Student: The target is RelE, an mRNA-degrading toxin from Bacteroidota: MSFEIFTIPPFDKQLKALSKMYSSIKRDYDELLTELETDPLIGVAIGNQCRKLRMKISSKNKGKSGGGRVIAYVAISKNSVYLLAIYDKSEKETVSEKEISALLKFIED

The starting binder is a nanobody: QVQLQESGGGLVQPGGSLRLSCAASGRISDSYNGSWFRQAPGKEREFVAVARGFLGSTFYADSVQGRFTVSRDDAKNTVYLQMNSLKPEDTAVYYCAIRYYVPGLGIDTYWGQGTQVTVSS

Folding the sequences together gives this model.
Amino acid sequence: MSFEIFTIPPFDKQLKALSKMYSSIKRDYDELLTELETDPLIGVAIGNQCRKLRMKISSKNKGKSGGGRVIAYVAISKNSVYLLAIYDKSEKETVSEKEISALLKFIED
Amino acid sequence: QVQLQESGGGLVQPGGSLRLSCAASGRISDSYNGSWFRQAPGKEREFVAVARGFLGSTFYADSVQGRFTVSRDDAKNTVYLQMNSLKPEDTAVYYCAIRYYVPGLGIDTYWGQGTQVTVSS
């Protein structure tokens, strides 16, 4: 089963910012998308059909912990994945339920 | 609304190449997926390739991997499909699709009218 991957404007802004900060972002993101094409249920379920995924940041300094995190909404019935947020774990611990709810408003029912 | 016009189809010998273009008129989001689909006579429409949104990767059906290249030129609002090493089984009507999120409406899809590609041995 093939899933189509979409992004929303807040995600695009965050991805652009990361790509300016880390030279490897385009390659690391491409690898994540390839993984998602084969398995849209990777990562950890966090409610509201959302999952938290890990993305490596290959060019990141060894002295900094963690890589990137991606919040995805998986619409199984529509064979679609919506990427809602992406962030550097060293700069942000997690995404609150309130933040997720705000992001989900970009995805109309 | 977005209007799509495909071009570049035609008749080609096996092993040949064609470049399809899909020009969009009207306003489109920067985060659209530009996709190509094809439909051979008597068969269901099938996915060929997609150039995903901003900084996104490309993805291809197994049957065309390594032979086809999808790309975008956002300055021209155009999606391309470079088809190399064409085979008779690539014969189909090729459709361009632009798909993107519209606040309040969800994923909107715009289809072109299609362009015929014929690979004749």

Where do they meet?

Tutor: The site spans a target strand from Glu4 to Ile8, neighbouring Tyr82, helical surfaces carrying Asp12, Leu15, Tyr29, Asp30 and Glu37, and the C-terminal stretch around Phe106. The binder reaches it with its three variable loops, CDR1, CDR2 and CDR3. Numbering is sequential along each chain, not an antibody scheme. All structures and binding effects here are predictions, not measurements. Each mutation alters the binder, and each mutant is compared with the best design so far, the reference.

Student: Assume Arg52 to Gly and Phe54 to His are introduced in CDR2. Is binding predicted to drop?

Tutor: Yes, it is predicted to drop, and no reliable pose emerges. In the reference, Arg52 forms a salt bridge with the target's Glu37 and touches Ile5 and Leu33, while Phe54 rests against the target's Asp12 and Lys16. Glycine removes a side chain and histidine adds polarity; either could be responsible.

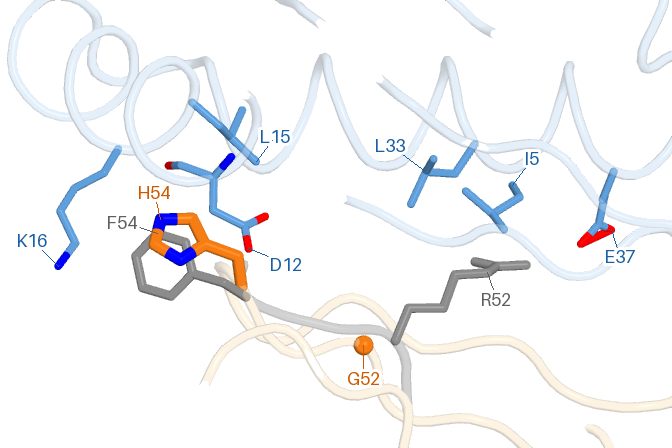
Arg52 to Gly and Phe54 to His near the target's Glu37, Asp12 and Lys16, with old side chains gray, new ones orange and target residues blue. In every panel, a dashed line is a polar contact in that particular model; the discussion ignores those that don't recur across predictions.

Student: Is Phe54 to Leu predicted to improve on the reference?

Tutor: Yes, a predicted improvement, so it becomes the reference. Leucine keeps the contacts with the target's Asp12 and Lys16. Next door, the binder's Leu55 now reaches the target's Tyr29 and Lys26, hydrogen-bonding to the latter through its backbone. A smaller side chain may let the loop settle closer.

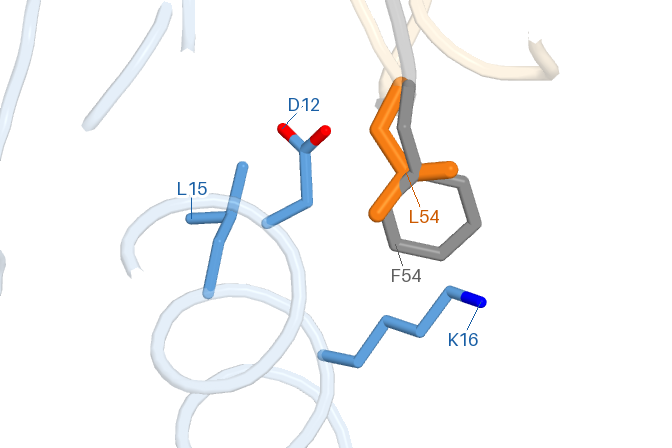
Phe54 to Leu beside the target's Asp12, Leu15 and Lys16.

Student: Where does Ser57 to Thr in CDR2, with Arg99 to Leu in CDR3, land relative to the reference?

Tutor: Far below it in predicted binding, without a dependable pose. Ser57 touches the target's Asp30; Arg99 lies against the target's Phe6 and pairs with Glu4. Leucine cannot make that salt bridge, which makes it the likelier culprit.

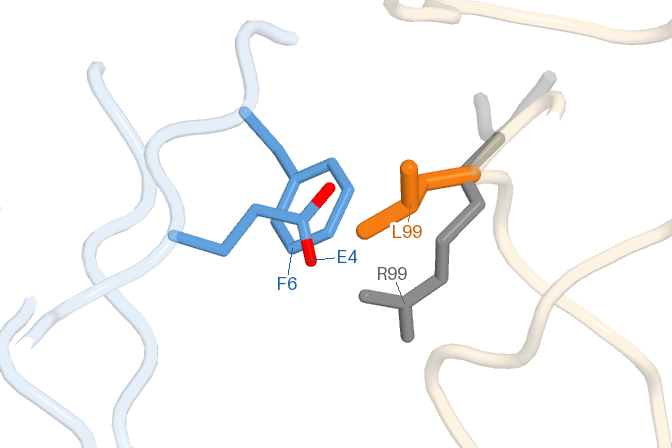
Arg99 to Leu, overlaid on the earlier pose, near the target's Glu4 and Phe6.

Student: With Leu55 to Ile in CDR2 and Ile107 to Leu in CDR3, does the binder hold on as well?

Tutor: No, it is expected to hold on less well, and its placement is uncertain. Leu55 normally nestles among the target's Leu15, Lys26 and Tyr29, and the binder's Ile107 meets the target's Phe6 and Tyr82. Both swaps only move a branch point, so shape may matter at one or both positions.

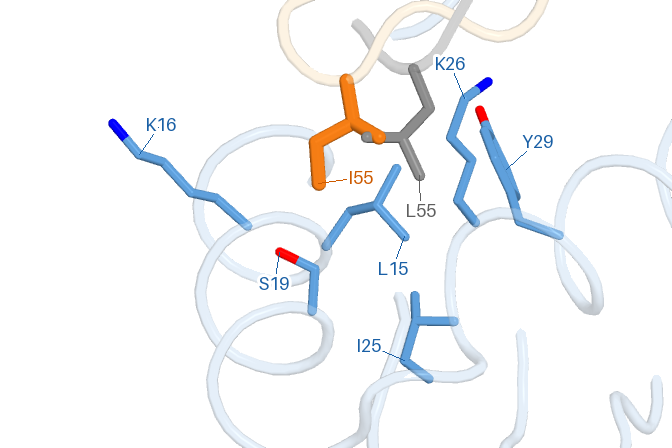
Leu55 to Ile among the target's Leu15, Lys26 and Tyr29.

Student: How does Ser57 to Met, with Tyr101 to Trp in CDR3, stack up?

Tutor: Behind the reference in predicted binding. Methionine extends beyond the target's Asp30 to Lys26, Tyr29 and Leu33, but the binder's Leu55 loses Lys26 and Tyr29. Tryptophan keeps the target's Phe106 and Ile107 while giving up Ile8, Pro9 and the hydrogen bond to Phe106's backbone. Added bulk may displace useful contacts.

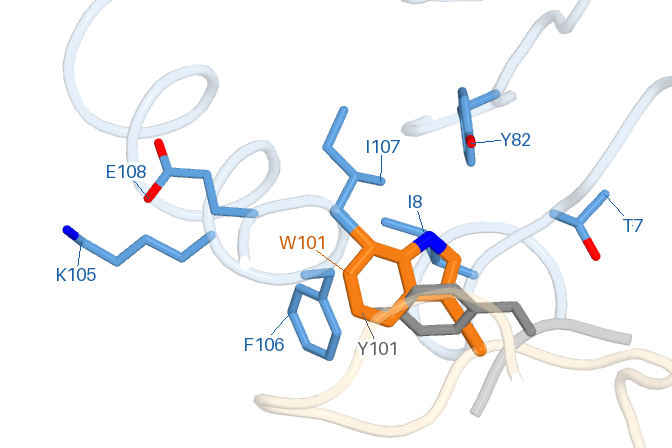
Tyr101 to Trp near the target's Ile8, Phe106 and Ile107.

Student: Does Leu54 to Ile with Ser57 to Thr enhance predicted affinity?

Tutor: Yes, predicted affinity rises, and both carry forward. Ile54 adds the target's Leu15 to Asp12 and Lys16, and Thr57 adds Tyr29 to Asp30. Farther off, the binder's Tyr101 gains the target's Phe6 and Tyr82, though some other contacts lapse. The branched side chains may fit these helices more snugly. Since threonine is acceptable here, the earlier large drop points more toward losing Arg99.

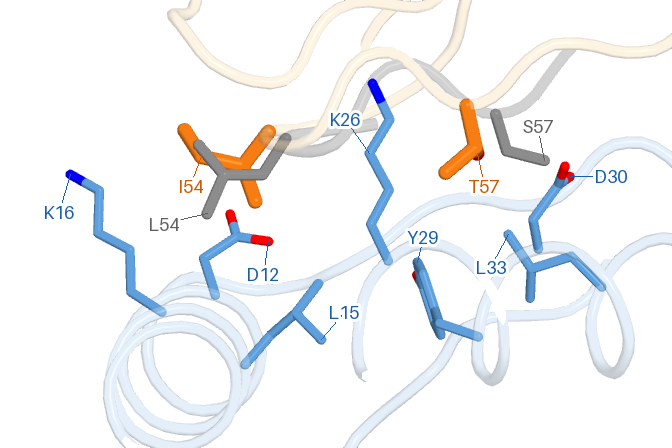
Leu54 to Ile and Ser57 to Thr near the target's Leu15, Tyr29 and Asp30.

Student: Suppose Asn33 to Gly in CDR1 joins Arg99 to Lys. Is binding predicted to fall?

Tutor: Yes, the predicted fall is steep, with no trustworthy pose. Asn33 hydrogen-bonds to the target's Glu4 and the backbone of Ile5, which glycine has no side chain to do. Lysine preserves Arg99's charge but lacks its flat, hydrogen-bonding guanidinium group. Both changes disturb the grip on one target strand.

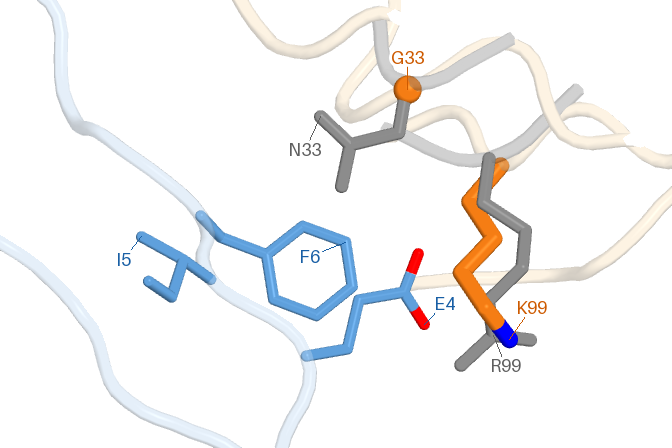
Asn33 to Gly and Arg99 to Lys, overlaid on the earlier pose, beside the target's Glu4, Ile5 and Phe6.

Student: Would Leu55 to Ile with Arg99 to Lys be a predicted improvement?

Tutor: No, a large predicted step backward, again with no settled pose. Leu55's fit against the target's Leu15 and Lys26 changes along with Arg99's link to Glu4. Asn33 is intact, so positive charge alone may not suffice at 99, although isoleucine could share the blame.

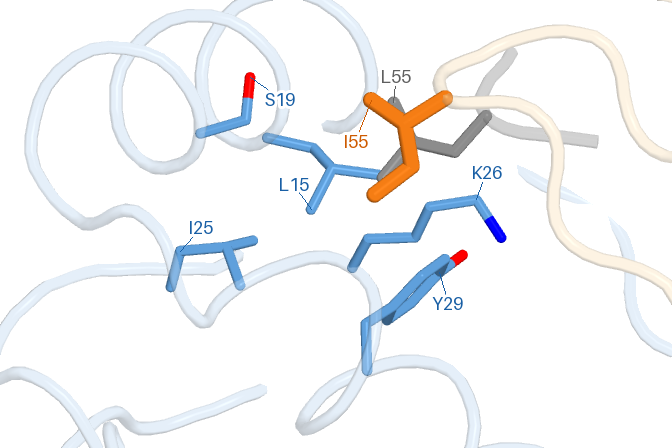
Leu55 to Ile beside the target's Leu15, Lys26 and Tyr29.

Student: Where does Asn33 to Gln with Arg99 to His land?

Tutor: Far below the reference, by prediction, and it cannot be placed reliably. Glutamine keeps the amide but lengthens its reach, perhaps misaligning it with the target's Glu4 and Ile5. Histidine is shorter than arginine and mostly neutral, a poor substitute opposite Glu4.

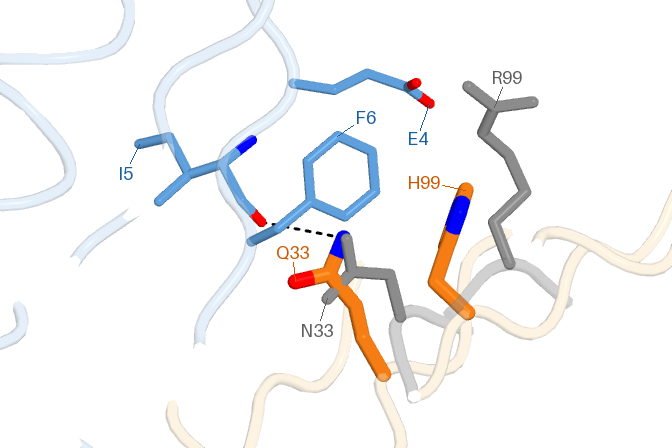
Asn33 to Gln and Arg99 to His facing the target's Glu4, Ile5 and Phe6.

Student: Does Asn33 to Met with Tyr101 to Phe hold on as well as the reference?

Tutor: No, its predicted hold is much weaker, and the pose is unresolved. Methionine cannot reproduce Asn33's hydrogen bonds to the target strand. Phenylalanine lacks the hydroxyl of Tyr101, a residue that bonds to the backbone of the target's Phe106 and Ile107. The two losses cannot be separated.

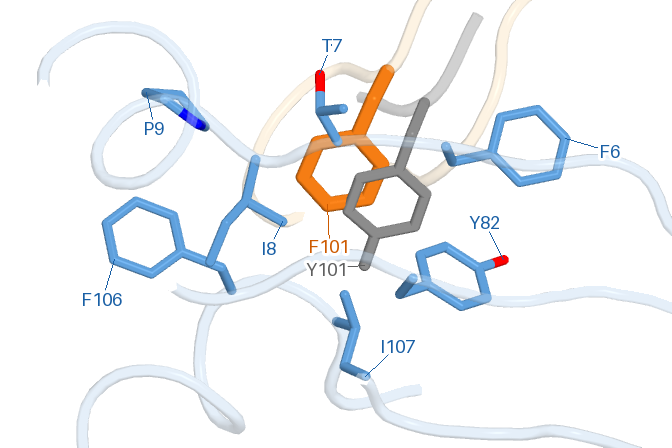
Tyr101 to Phe among the target's Phe6, Tyr82, Phe106 and Ile107.

Student: How does Gly104 to Asn in CDR3 compare?

Tutor: Roughly level in predicted binding, so the reference stays. Glycine only grazes the target's Phe106, Glu108 and Asp109. Asparagine makes a main-chain hydrogen bond with Phe106, but that brings no clear advantage.

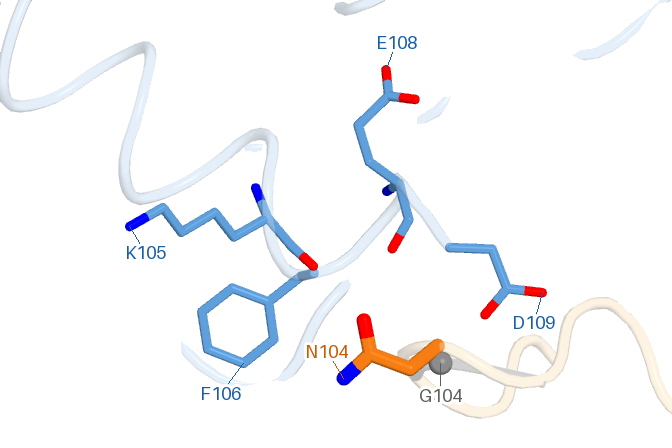
Gly104 to Asn near the target's Phe106, Glu108 and Asp109.

Student: Does Leu55 to Val, with Pro103 to Ala in CDR3, enhance affinity?

Tutor: No, predicted affinity is diminished. Valine keeps the target's Leu15 and trades Lys26 for Tyr29. Proline rests on the target's Pro9 and Phe106, whereas alanine finds no lasting contact, and the binder's Tyr101 slips off the target's Phe6 and Tyr82. Shorter reach at 55 or a looser CDR3 could explain it.

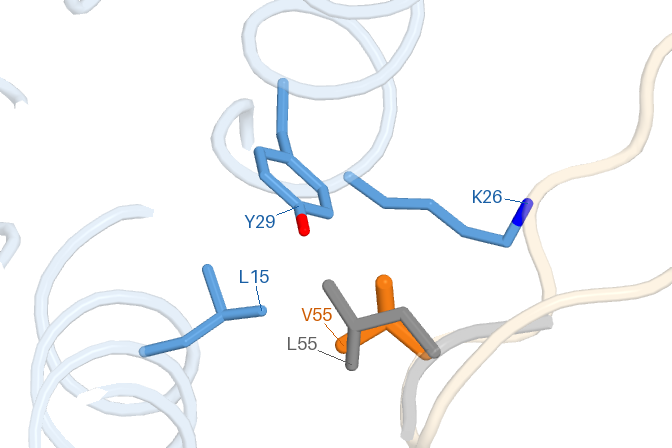
Leu55 to Val among the target's Leu15, Lys26 and Tyr29.

Student: Assume Tyr101 to Val and Ile107 to Val are introduced. Is binding predicted to drop?

Tutor: No, it is predicted to rise greatly, making this the reference. Val101 keeps the target's Phe6 and Tyr82 while shedding tyrosine's other contacts, hydrogen bonds included. Val107 adds Tyr82 to Phe6. Meanwhile, the binder's Gly104 and Leu105 form backbone-to-backbone hydrogen bonds with the target's Phe106 and Glu108, respectively. Together, the compact side chains may let CDR3 lie along the target's tail. Tyrosine's hydroxyl is evidently dispensable here, which shifts suspicion in the Met33 mutant toward losing Asn33.

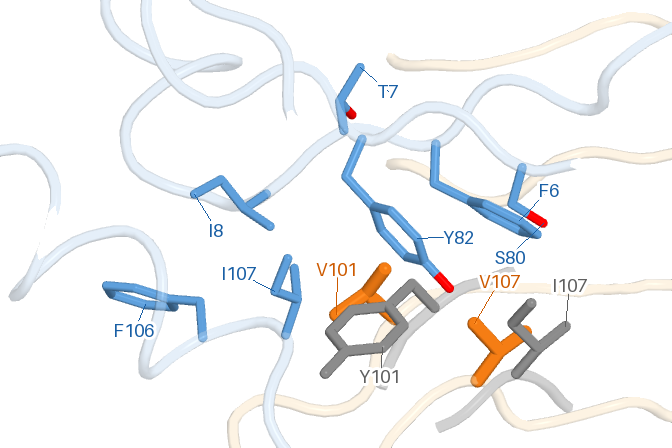
Tyr101 to Val and Ile107 to Val near the target's Phe6, Tyr82 and Phe106.

Student: Is Leu55 to Thr with Pro103 to Leu a predicted improvement?

Tutor: No, a predicted step backward. Threonine retains the target's Tyr29 but loses Leu15 and Lys26, plausibly because it is shorter and more polar. Leu103 still touches the target's Phe106, yet the binder's Gly104 loses its hydrogen bond there. A new bond from the binder's Thr57 to the target's Asp30 apparently does not compensate.

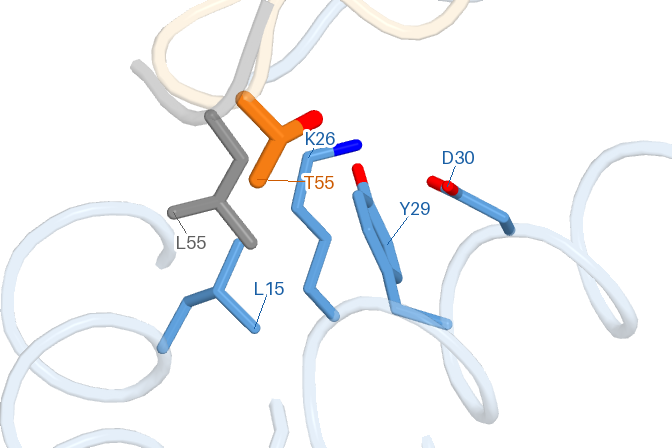
Leu55 to Thr near the target's Leu15, Lys26 and Tyr29.

Student: Where does Ser31 to Asn in CDR1 land?

Tutor: On par in predicted binding, so it is not kept. Asparagine preserves serine's hydrogen bond to the target's Asp12 and adds one to Thr7. Exposed polar groups already bond with water, which may be why the addition counts for little.

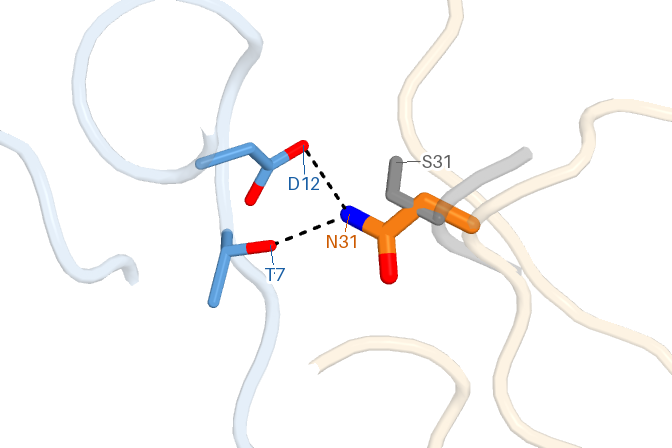
Ser31 to Asn beside the target's Thr7 and Asp12.

Student: With Arg52 to Val and Gly104 to His, does the binder hold on as well?

Tutor: Yes, it is predicted to hold on even better, and both join the reference. Valine gives up the target's Leu33 and the Glu37 salt bridge for nonpolar contact with Ile5. At 104, the backbone hydrogen bond moves from the target's Phe106 to Glu108. Elsewhere, the binder's Ser31 gains the target's Ile8 and Pro9, and Thr57 bonds to Asp30, while Asn33 loses Glu4 and Ile54 loses Leu15 and Lys16. Neither mutation can take sole credit, but the Glu37 bridge appears expendable.

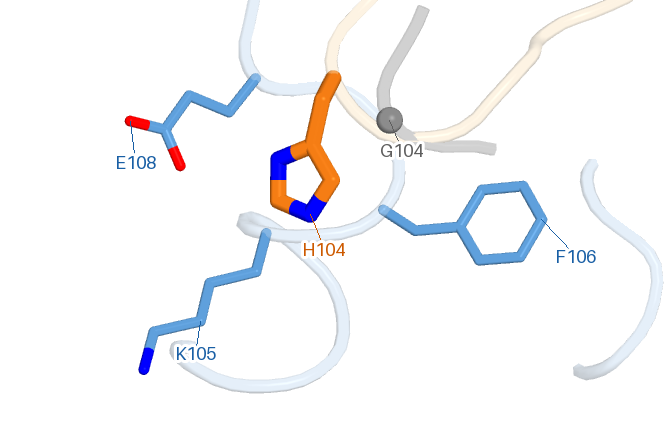
Gly104 to His near the target's Lys105, Phe106 and Glu108.

Student: How does Thr57 to Ser, with Leu105 to Arg in CDR3, stack up?

Tutor: Roughly level by prediction, leaving the reference unchanged. Serine keeps the hydrogen bond to the target's Asp30 but loses the close fit against it and Leu33, and the binder's Leu55 loses its bond to the target's Lys26. Where Leu105 only brushes the target's tail, arginine makes a backbone hydrogen bond with Glu108. Gains and losses may cancel.

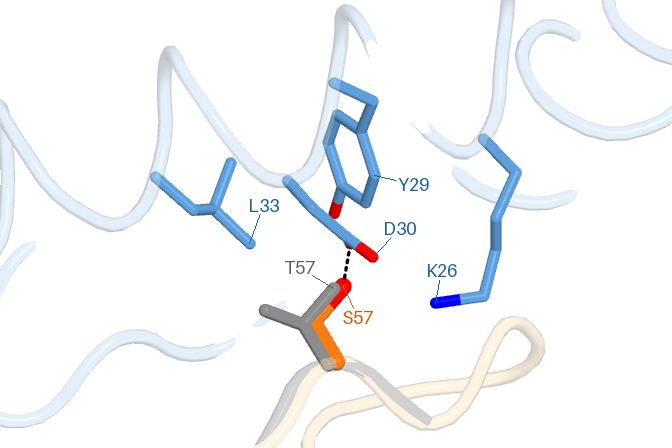
Thr57 to Ser near the target's Asp30 and Leu33.

Student: Does Phe59 to Gln in CDR2, with Pro103 to Trp, enhance affinity?

Tutor: No, computed affinity is diminished. Phe59 covers the target's Ile5, Leu33, Thr34 and Glu37; glutamine keeps only Glu37. Tryptophan merely skims the target's Phe106 and its neighbours, and the binder's Leu55 loses Tyr29 and its bond to Lys26 on the target. Lost nonpolar contact is a plausible cause.

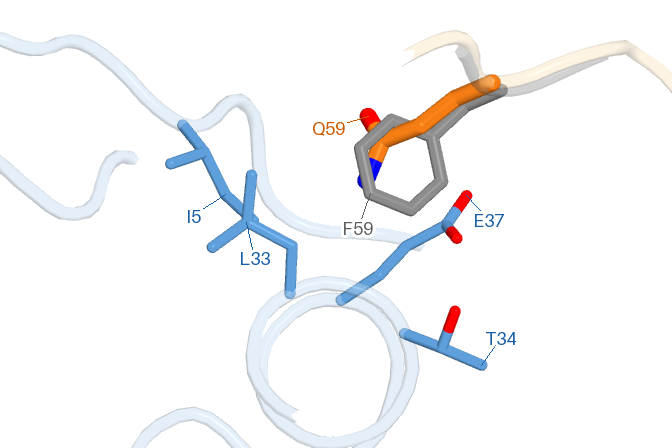
Phe59 to Gln near the target's Ile5, Leu33, Thr34 and Glu37.

Student: Assume Gly53 to Glu is introduced in CDR2. Is binding predicted to drop?

Tutor: Yes, a sharp drop is predicted, with no credible pose. Glycine sits at the fringe of the target's Thr7 and Asp12. Glutamate may crowd that gap, repel Asp12 or strain a turn that needs glycine.

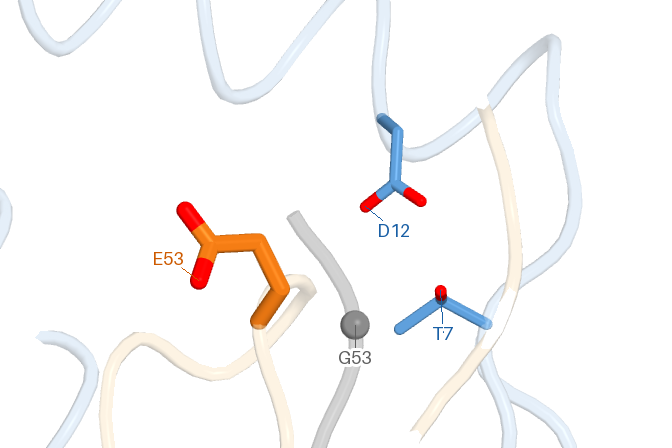
Gly53 to Glu, overlaid on the earlier pose, near the target's Thr7 and Asp12.

Student: Which design comes out best overall?

Tutor: The one with Val52, Ile54, Thr57, Val101, His104 and Val107. It is predicted to bind far better than the start, with a confidently modelled interface: QVQLQESGGGLVQPGGSLRLSCAASGRISDSYNGSWFRQAPGKEREFVAVAVGILGTTFYADSVQGRFTVSRDDAKNTVYLQMNSLKPEDTAVYYCAIRYVVPHLGVDTYWGQGTQVTVSS

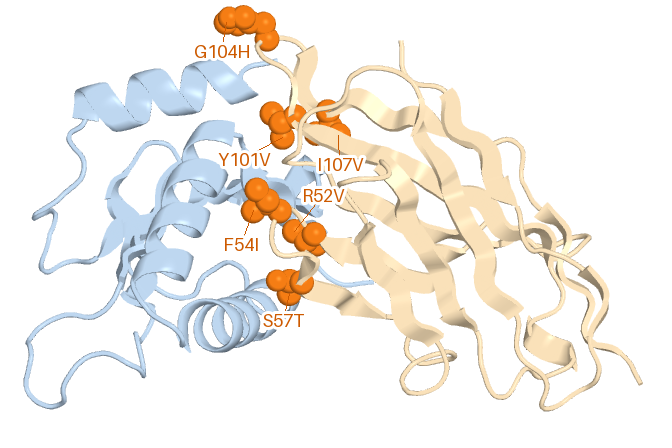
The final complex, with the target pale blue, the binder pale orange and side chains that differ from the start as orange spheres.

Student: What does this target want from a binder?

Tutor: Along the target's strand, the predictions favor Arg99 paired with Glu4 and Asn33 bonded to Ile5's backbone. They favor compact hydrophobic residues at binder positions 101 and 107 against the target's Phe6 and Tyr82, with Pro103 beside Phe106 and the CDR3 backbone bonding to the target's tail.

Toward the helices, they favor Ile54 by the target's Asp12, Leu55 among Leu15, Lys26 and Tyr29, and Phe59 over Ile5 and Leu33, with Val52 also meeting Ile5. Small polar side chains suit binder positions 31 and 57, opposite the target's Asp12 and Asp30.

They disfavor glutamate at binder position 53, extra bulk at 57 and 101, and replacing Asn33, Leu55, Phe59, Arg99 or Pro103, though only the first of these warnings comes from a lone mutation. Overall, fit appears to matter more than added hydrogen bonds.